Side-chain changes in a nanobody directed at a Nocardia thioesterase

The starting design is a 122-residue nanobody that sits against strands and adjoining loops of a PaaI family thioesterase from Nocardia. All structures and binding outcomes described here come from computation, not from laboratory measurement.

Target sequence: METVDEQQERRRRWFREHWERNVAFNAFAGLVIDQWDDMAVAMRLPYRKELSAHDGIFHGGVVAAVIDTCASGAVMAGHDFVKGSRLTTISLSVQYFSVAPGEDLRAVGTCLRRGRSVHFAEARIYGWESGKLVASGQVAVNIAGERPGLEPITATDSSAGSRFR

Starting nanobody: QVQLQESGGGLVQPGGSLRLSCSASGSIANIDIIGWYRQALGKQRELVANILLGFSIIYIDSVKGRFTISRDNAKNMVYLQMNSLKPEDTAVYFCNAKVVDIGSPPKQYDYWGQGTQVTVSS

The predicted pose of the binder on its target:
């Protein structure tokens, strides 16, 4: 039988693939995940004219969507799936600092606080090559219940010493 | 203020290795991004590799698998280990650090070293 820790790791891998390939906006935008673990989520967004506002500048709404998915991904990547697997964004705030014309974007999200069902994370957006800080933002998410197609974690004998928080 | 000093450049044969070092004044743990750019003769300066927030590492495709960036917080040092060097890697290599002051308006400060020459002769 699969241990609790093995079940947790299988879900972390499943959600990494899901975030990149099966979240429709993420796949459409061409988001690429470079890191997915309990420390952080890192993503690259290749520049495309269809995602722009003008003159090589990503639309502010696209930047906000990347903050949402990168920060909520950071919650999911280190999540304790005993607490459920169905994520909903409750709030999103975004601060825009600068633009990085003609550049791909680099996003890094980190979890700020894990609660029982409500979790908090942030993401920062940089120009890929220049490292210019474009934006930052914060999300609160709720995770409860089970996502359709995933079974609950079976807590049988290996949950002692779990590192999920 | 951050001051950066590179060392470790030189002349090597194709396939050789070099390790670049960047000494930073102050704690490099307070720097948002630290890494390496390079500029070949007649070309624009380009990113090579960097470390964001102390943990997120990127490399440009042409060096991935051959170069390794690392840091030692206790010594305020950042390293670029360059293996399997090619003539195309010939350039001046610059250490760069970025600090973000979250104010109104926010300010991002760039600090650069003087550069160190890497020459891969073929």
């Amino acid at each position: 039988m699969e241990t609790v820790d093995e079940q947790q790791e299988r879900r972390r891998r499943w959600f990494r693939e899901h975030w990149e390939r099966n979240v429709a906006f993420n796949a459409f935008a061409g988001l690429v995940i470079d890191q997915w673990d309990d420390m952080a989520v890192a993503m690259r967004l290749p520049y495309r004219k269809e995602l722009s506002a003008h003159d090589g500048i990503f639309h502010g709404g696209v930047v906000a969507a990347v903050i949402d998915t990168c920060a909520s991904g950071a919650v999911m990547a280190g999540h304790d799936f005993v607490k459920g697997s169905r994520l909903t964004t409750i709030s999103l705030s975004v601060q825009y600092f600068s633009v990085a014309p003609g550049e791909d974007l680099r996003a890094v999200g980190t979890c700020l606080r894990r609660g029982r069902s409500v979790h908090f994370a942030e993401a920062r957006i940089y120009g890929w090559e220049s490292g210019k800080l474009v934006a930052s933002g914060q999300v609160a998410v709720n995770i409860a219940g089970e996502r359709p197609g995933l079974e609950p974690i079976t807590a049988t004998d290996s949950s002692a010493g779990s590192r999920f928080r | 203020q951050v001051q950066l000093q590179e060392s470790g450049g030189g002349l090597v044969q194709p396939g050789g290795s070099l390790r670049l070092s960047c000494s930073a004044s102050g704690s490099i743990a307070n720097i948002d991004i630290i890494g390496w750019y390079r500029q070949a003769l007649g070309k624009q300066r380009e990113l090579v590799a960097n470390i964001l927030l102390g943990f997120s590492i990127i490399y440009i495709d042409s060096v991935k698998g051959r170069f390794t960036i690392s840091r030692d917080n206790a010594k305020n040092m950042v390293y670029l280990q360059m293996n399997s060097l090619k003539p195309e890697d010939t350039a001046v290599y610059f250490c760069n650090a970025k600090v973000v002051d979250i104010g109104s308006p926010p300010k991002q400060y760039d600090y650069w070293g003087q550069g160190t020459q890497v020459t891969v002769s073929s």

Residues are numbered sequentially along each chain, not by an antibody scheme. The binder's CDR2 lies over the target's Met39, Ala40, Arg106, Val108, Tyr126 and Trp128, while CDR3 reaches target Phe97 and the loop from Ser130 to Leu133. CDR1 touches target Tyr126 and Gly131, and the framework meets Glu129. Each variant is built on the current lead, initially this design, and compared with it. Mutations always refer to the binder.

Once L52Q+I57R is made, the predicted interaction is severely undermined. In CDR2, Leu52 packs against target Arg106, Val108 and Tyr126, and Ile57 grazes Arg106. The variant cannot be placed reliably, but a polar group on that patch and a positive charge near Arg106 are both plausible liabilities.

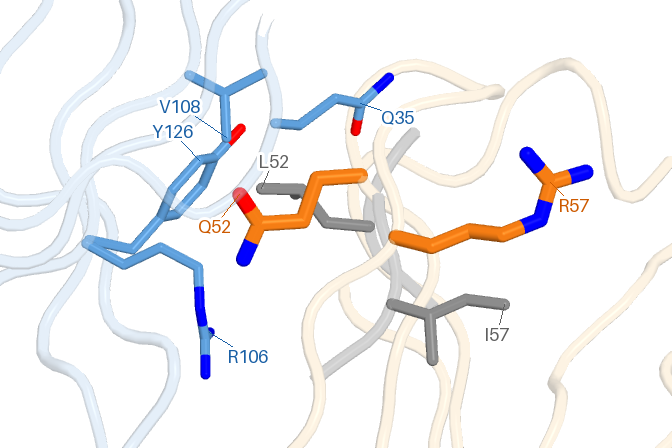
L52Q+I57R near target Arg106, Val108 and Tyr126, with old side chains in gray, new ones in orange and target residues in blue. These views use one predicted model apiece and draw its polar contacts as dashes; the description keeps to bonds found in a majority of the models.

With D32I+F55L, the binder likely ranks far below the current lead, again without a dependable pose. Isoleucine removes a CDR1 acid lying near target Arg124, and leucine replaces a CDR2 ring resting on Met39, Ala40 and Val108. Either could be responsible.

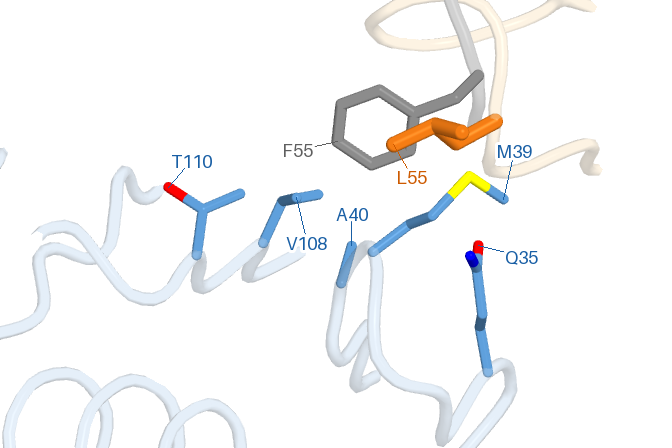
F55L beside target Met39, Ala40 and Val108.

Carrying I33V+P106S, the modelled complex appears less stable. The shorter Val33 in CDR1 keeps target Tyr126 but loses Gly131, and Ser106 in CDR3 only brushes the target Phe97 that proline packed against. Binder Pro105 picks up Phe97, apparently without making up for the lost nonpolar contact.

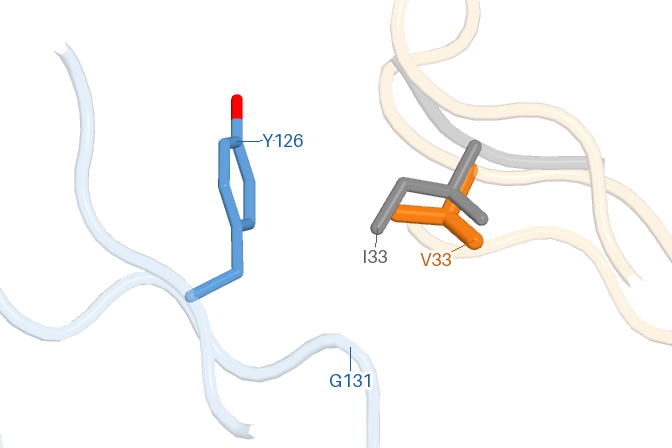
I33V with target Tyr126 and Gly131.

The sequence containing L52F+I102W is predicted to bind more tightly and becomes the current lead. Phe52 covers the same target residues as leucine, with a broader surface. In CDR3, Ile102 had no steady partner, whereas Trp102 lies against target Phe97 and Arg124, both natural neighbors for an indole ring. Binder Ser56 also gains a hydrogen bond to target Gln35, although some bonding to Arg106 is lost.

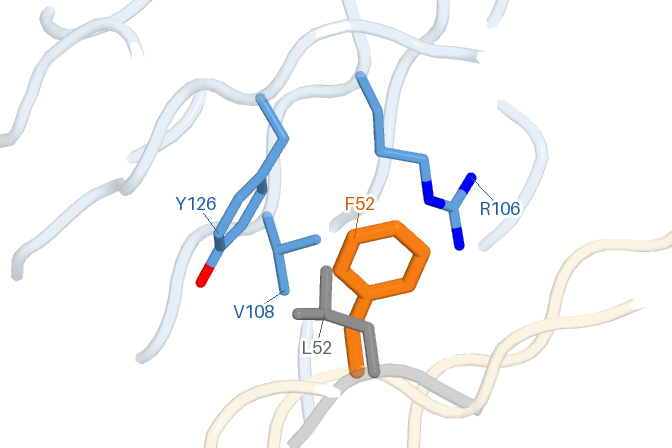
L52F among target Arg106, Val108 and Tyr126.

Once D32N+F52Y+F55I is made, the predicted interaction is roughly preserved, and the lead is retained. Asp32, by now in a salt bridge with target Arg124, gives way to an asparagine that hydrogen-bonds to Arg124 and Tyr126. Tyr52 packs as phenylalanine did. Ile55 gives up target Thr110 but keeps Met39 and Ala40, and its backbone bonds to Gln35. Gains and losses may cancel.

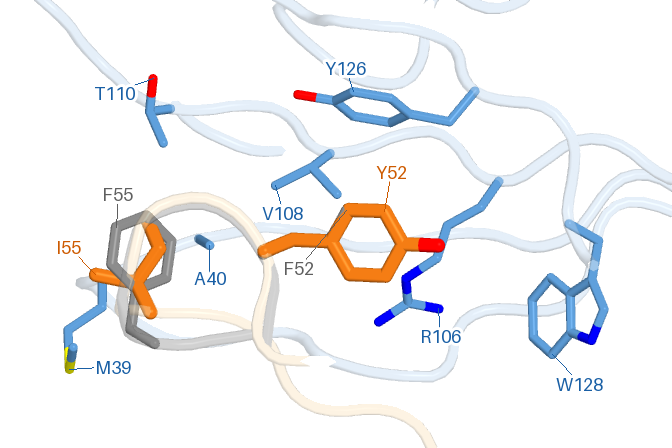
F55I and F52Y with target Met39, Ala40, Arg106, Val108 and Tyr126.

With F55N+I57M, the binder likely ranks below the current lead. Asn55 holds only target Met39, losing Ala40 and Thr110, and Met57 stays as peripheral as isoleucine. The neighboring binder Ser56 loses its hydrogen bonds, suggesting that a nonpolar residue at 55 helps seat the loop.

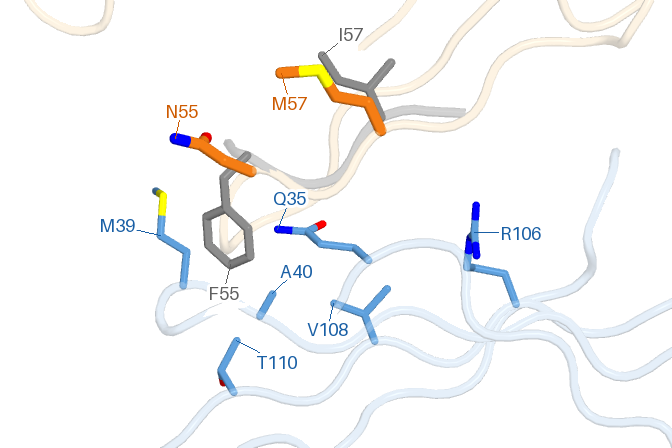
F55N+I57M near target Gln35, Met39, Ala40 and Arg106.

Carrying S56G+P106A, the modelled complex appears much less stable. Ala106 still packs on target Phe97, but Gly56 lacks the hydroxyl with which serine could bond to target Gln35 and Arg106, and scarcely reaches Val108. Lost bonds and a more flexible CDR2 are the likelier explanation.

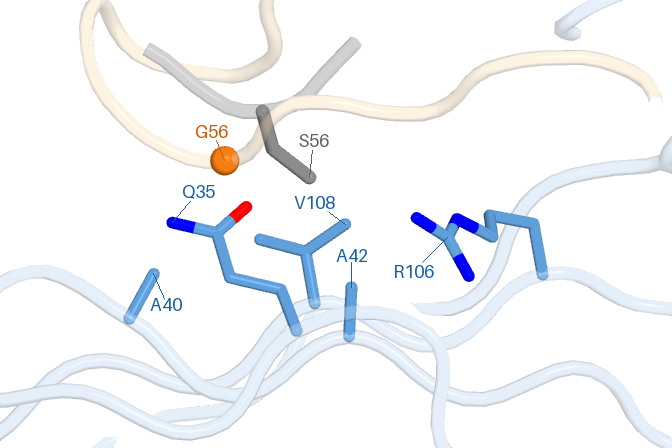
S56G facing target Gln35, Arg106 and Val108.

The sequence containing I57L+W102H is predicted to bind more loosely. Leu57 gains a backbone hydrogen bond to target Arg106, but His102 leaves Phe97 and only skims Arg124. The smaller, more polar ring probably cannot cover the surface that tryptophan does.

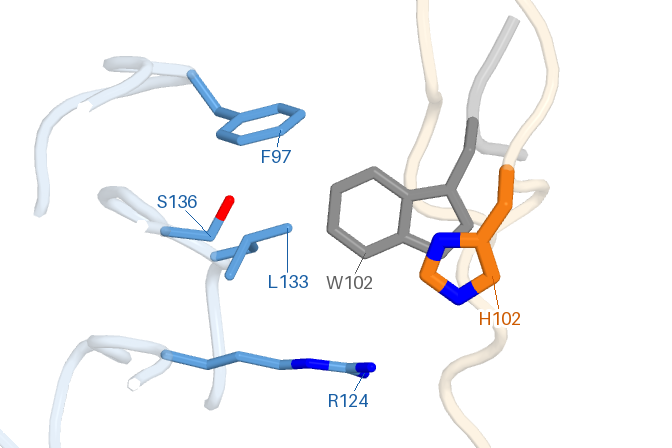
W102H beside target Phe97 and Arg124.

Once F52L+Q108E is made, the predicted interaction is weakened. Leu52 keeps the same partners, though CDR2 shifts and binder Ser56 loses target Gln35. In CDR3, Glu108 retains target Leu133 but loses Lys132 and the bond to the Gly131 backbone. Unlike glutamine, a carboxylate cannot donate a hydrogen bond, which may matter here.

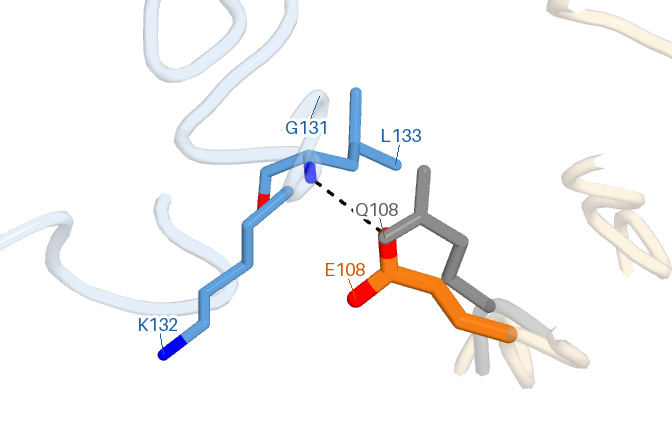
Q108E against target Gly131, Lys132 and Leu133.

With I58L+P106V, the binder likely ranks above the current lead and replaces it. Leu58 in CDR2 packs on target Arg106 and Trp128, and Val106 on Phe97, just as their predecessors did. Binder Trp102 gains target Leu133, while Gln108 loses Gly131 and Lys132. These contacts do not clearly explain the improvement.

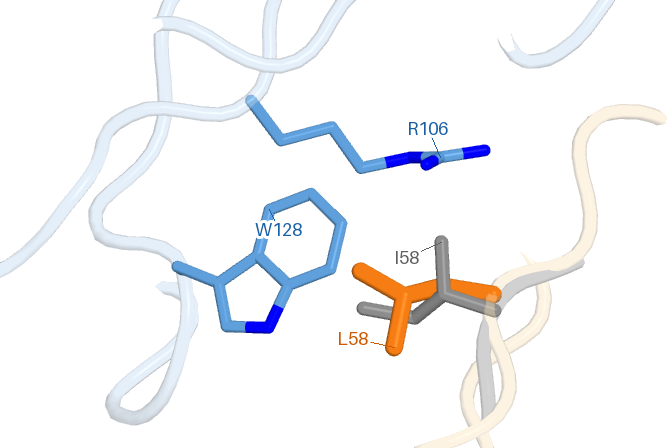
I58L with target Arg106 and Trp128.

Carrying F55Y+S56Y+L58I, the modelled complex appears far less stable. Tyr55 loses target Met39, and Ile58 loses Trp128. Tyr56 spreads over Gln35, Ala42, Arg106 and Val108 but no longer hydrogen-bonds to Gln35. Binder Phe52 also leaves Val108, and Ile57 loses a backbone bond to Arg106, so the added bulk may displace CDR2.

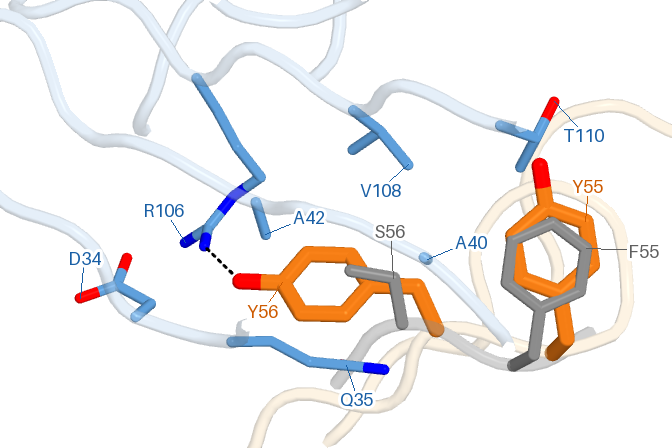
S56Y and F55Y among target Gln35, Ala40, Ala42, Arg106, Val108 and Thr110.

The sequence containing D32T+F55W+S56G is predicted to bind much more loosely, and no trustworthy pose emerges. It removes the charge paired with target Arg124, enlarges the ring beside Met39 and Ala40, and again strips the hydroxyl from position 56. Their individual costs cannot be separated.

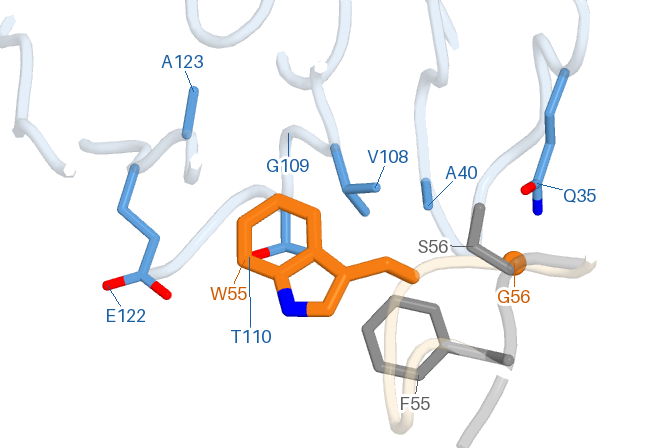
F55W and S56G, laid onto the earlier design's pose, near target Gln35, Ala40, Val108 and Thr110.

Once K98N+Q108Y is made, the predicted interaction is greatly undermined. Lys98 in CDR3 bonds to the backbone of target Ser130 and packs on Gly131, which the shorter asparagine hardly reaches. Tyr108 packs on Lys132 and Leu133 but forfeits the bond to the Leu133 backbone. This loop seems to need long, flexible hydrogen-bonding partners.

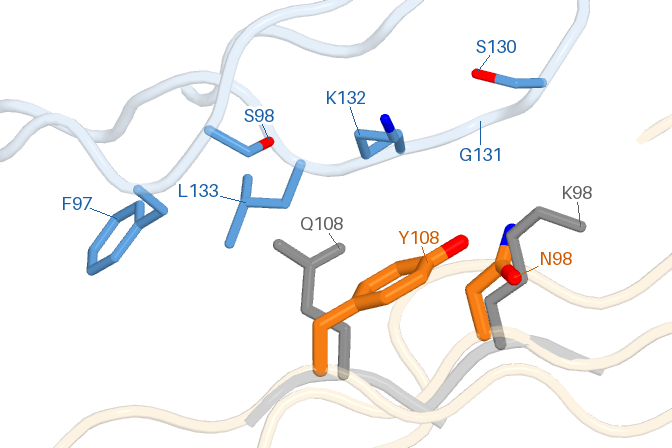
Q108Y and K98N along target Ser130, Gly131, Lys132 and Leu133.

With S56T+I57L+V106D, the binder likely ranks well below the current lead. Thr56 keeps target Gln35 and Val108 but loses its bond to Arg106, as does the backbone at position 57. Asp106 has little contact with target Phe97, consistent with a charge being poorly suited to an aromatic face.

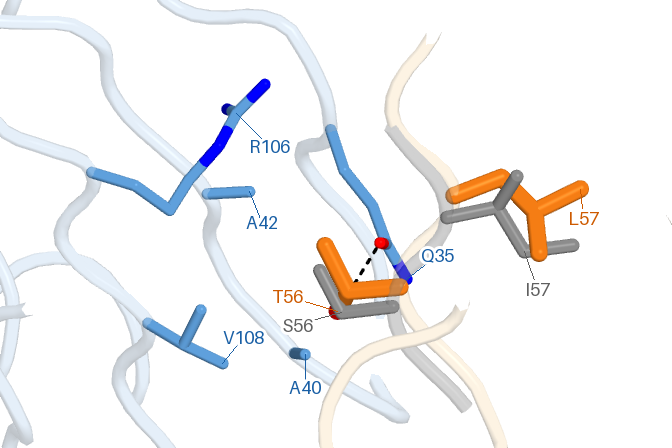
S56T and I57L near target Gln35, Arg106 and Val108.

Carrying L58I+W102M, the modelled complex appears less stable. Ile58 keeps target Arg106 and Trp128, while Met102 holds Phe97 but loses Leu133. As with histidine, a smaller side chain at 102 seems to leave part of the site uncovered.

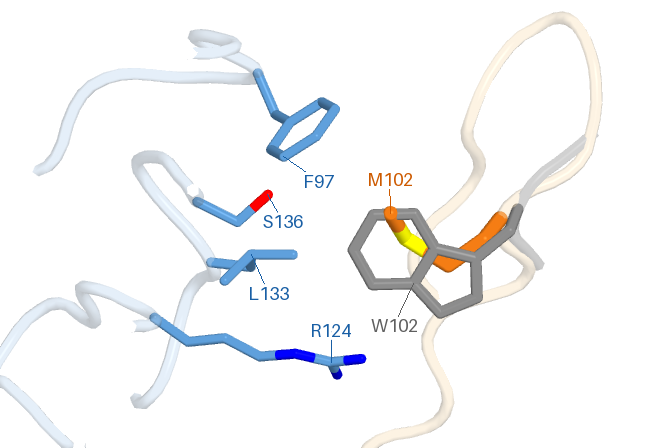
W102M with target Phe97 and Leu133.

The sequence containing D32E+F55I+V100T is predicted to bind more tightly and becomes the current lead. The longer Glu32 keeps the salt bridge to target Arg124 and adds packing and a hydrogen bond with Tyr126. Ile55 again trades Thr110 for a backbone bond to Gln35. Thr100 in CDR3 largely withdraws from target Leu133, while binder Trp102 regains Arg124 and Gln108 regains Gly131 and Lys132. Since F55I also occurred in a neutral variant, Glu32 is a plausible contributor, though it is not tested alone.

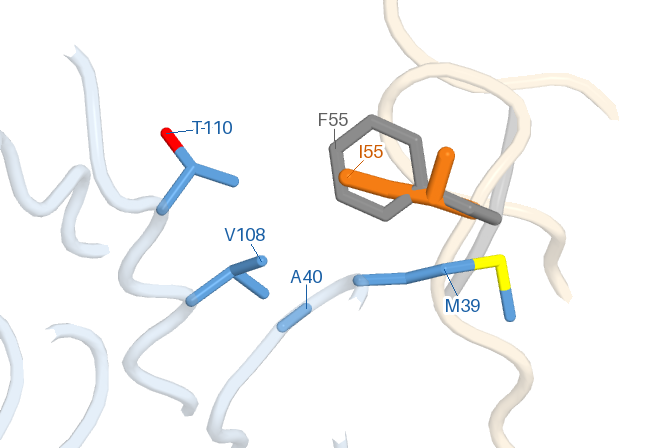
F55I beside target Met39, Ala40 and Thr110.

Once L58I+Q108D is made, the predicted interaction is weakened. Ile58 keeps the same partners, but Asp108 loses the bonds to the backbone of target Gly131 and Leu133, probably because it is both too short and unable to donate them. Every return to Ile58 has fared worse, though always alongside other mutations.

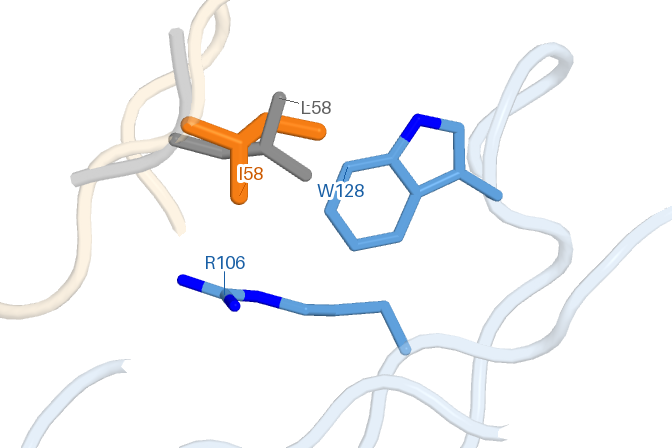
L58I against target Arg106 and Trp128.

The best design overall carries D32E+L52F+F55I+I58L+V100T+I102W+P106V. Its interface is modelled with confidence, and it is predicted to bind far better than the starting design.

Final nanobody: QVQLQESGGGLVQPGGSLRLSCSASGSIANIEIIGWYRQALGKQRELVANIFLGISILYIDSVKGRFTISRDNAKNMVYLQMNSLKPEDTAVYFCNAKVTDWGSPVKQYDYWGQGTQVTVSS

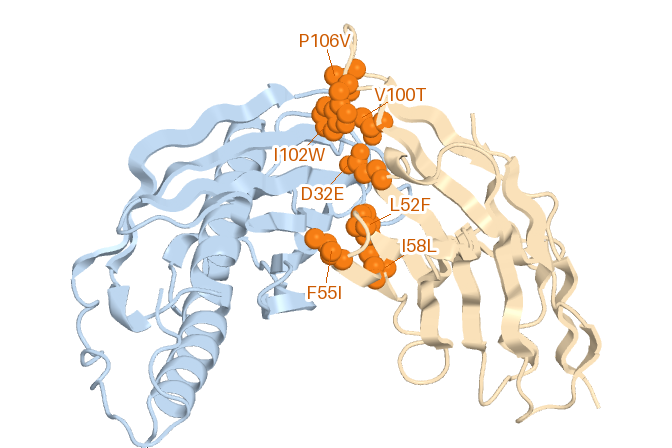
The final complex, with the target in pale blue, the binder in pale orange and side chains that differ from the start as orange spheres.

Because mutations always came in groups, the preferences at single positions remain inferences. In CDR2, the predictions favor an aromatic residue at 52 over target Arg106, Val108 and Tyr126, isoleucine or phenylalanine at 55 against Met39 and Ala40, serine at 56 bonding to Gln35 and Arg106, and leucine at 58 beside Trp128. In CDR1, they favor glutamate at 32 for target Arg124 and Tyr126, with isoleucine at 33. In CDR3, they favor tryptophan at 102 and a compact nonpolar residue such as valine at 106, both on target Phe97, with Lys98 and Gln108 bonding to the backbone of the target's Ser130 to Leu133 loop. They argue against glycine or bulk at 56, polar or oversized side chains at 55, smaller residues at 102, polar residues at 106, and acids at 108.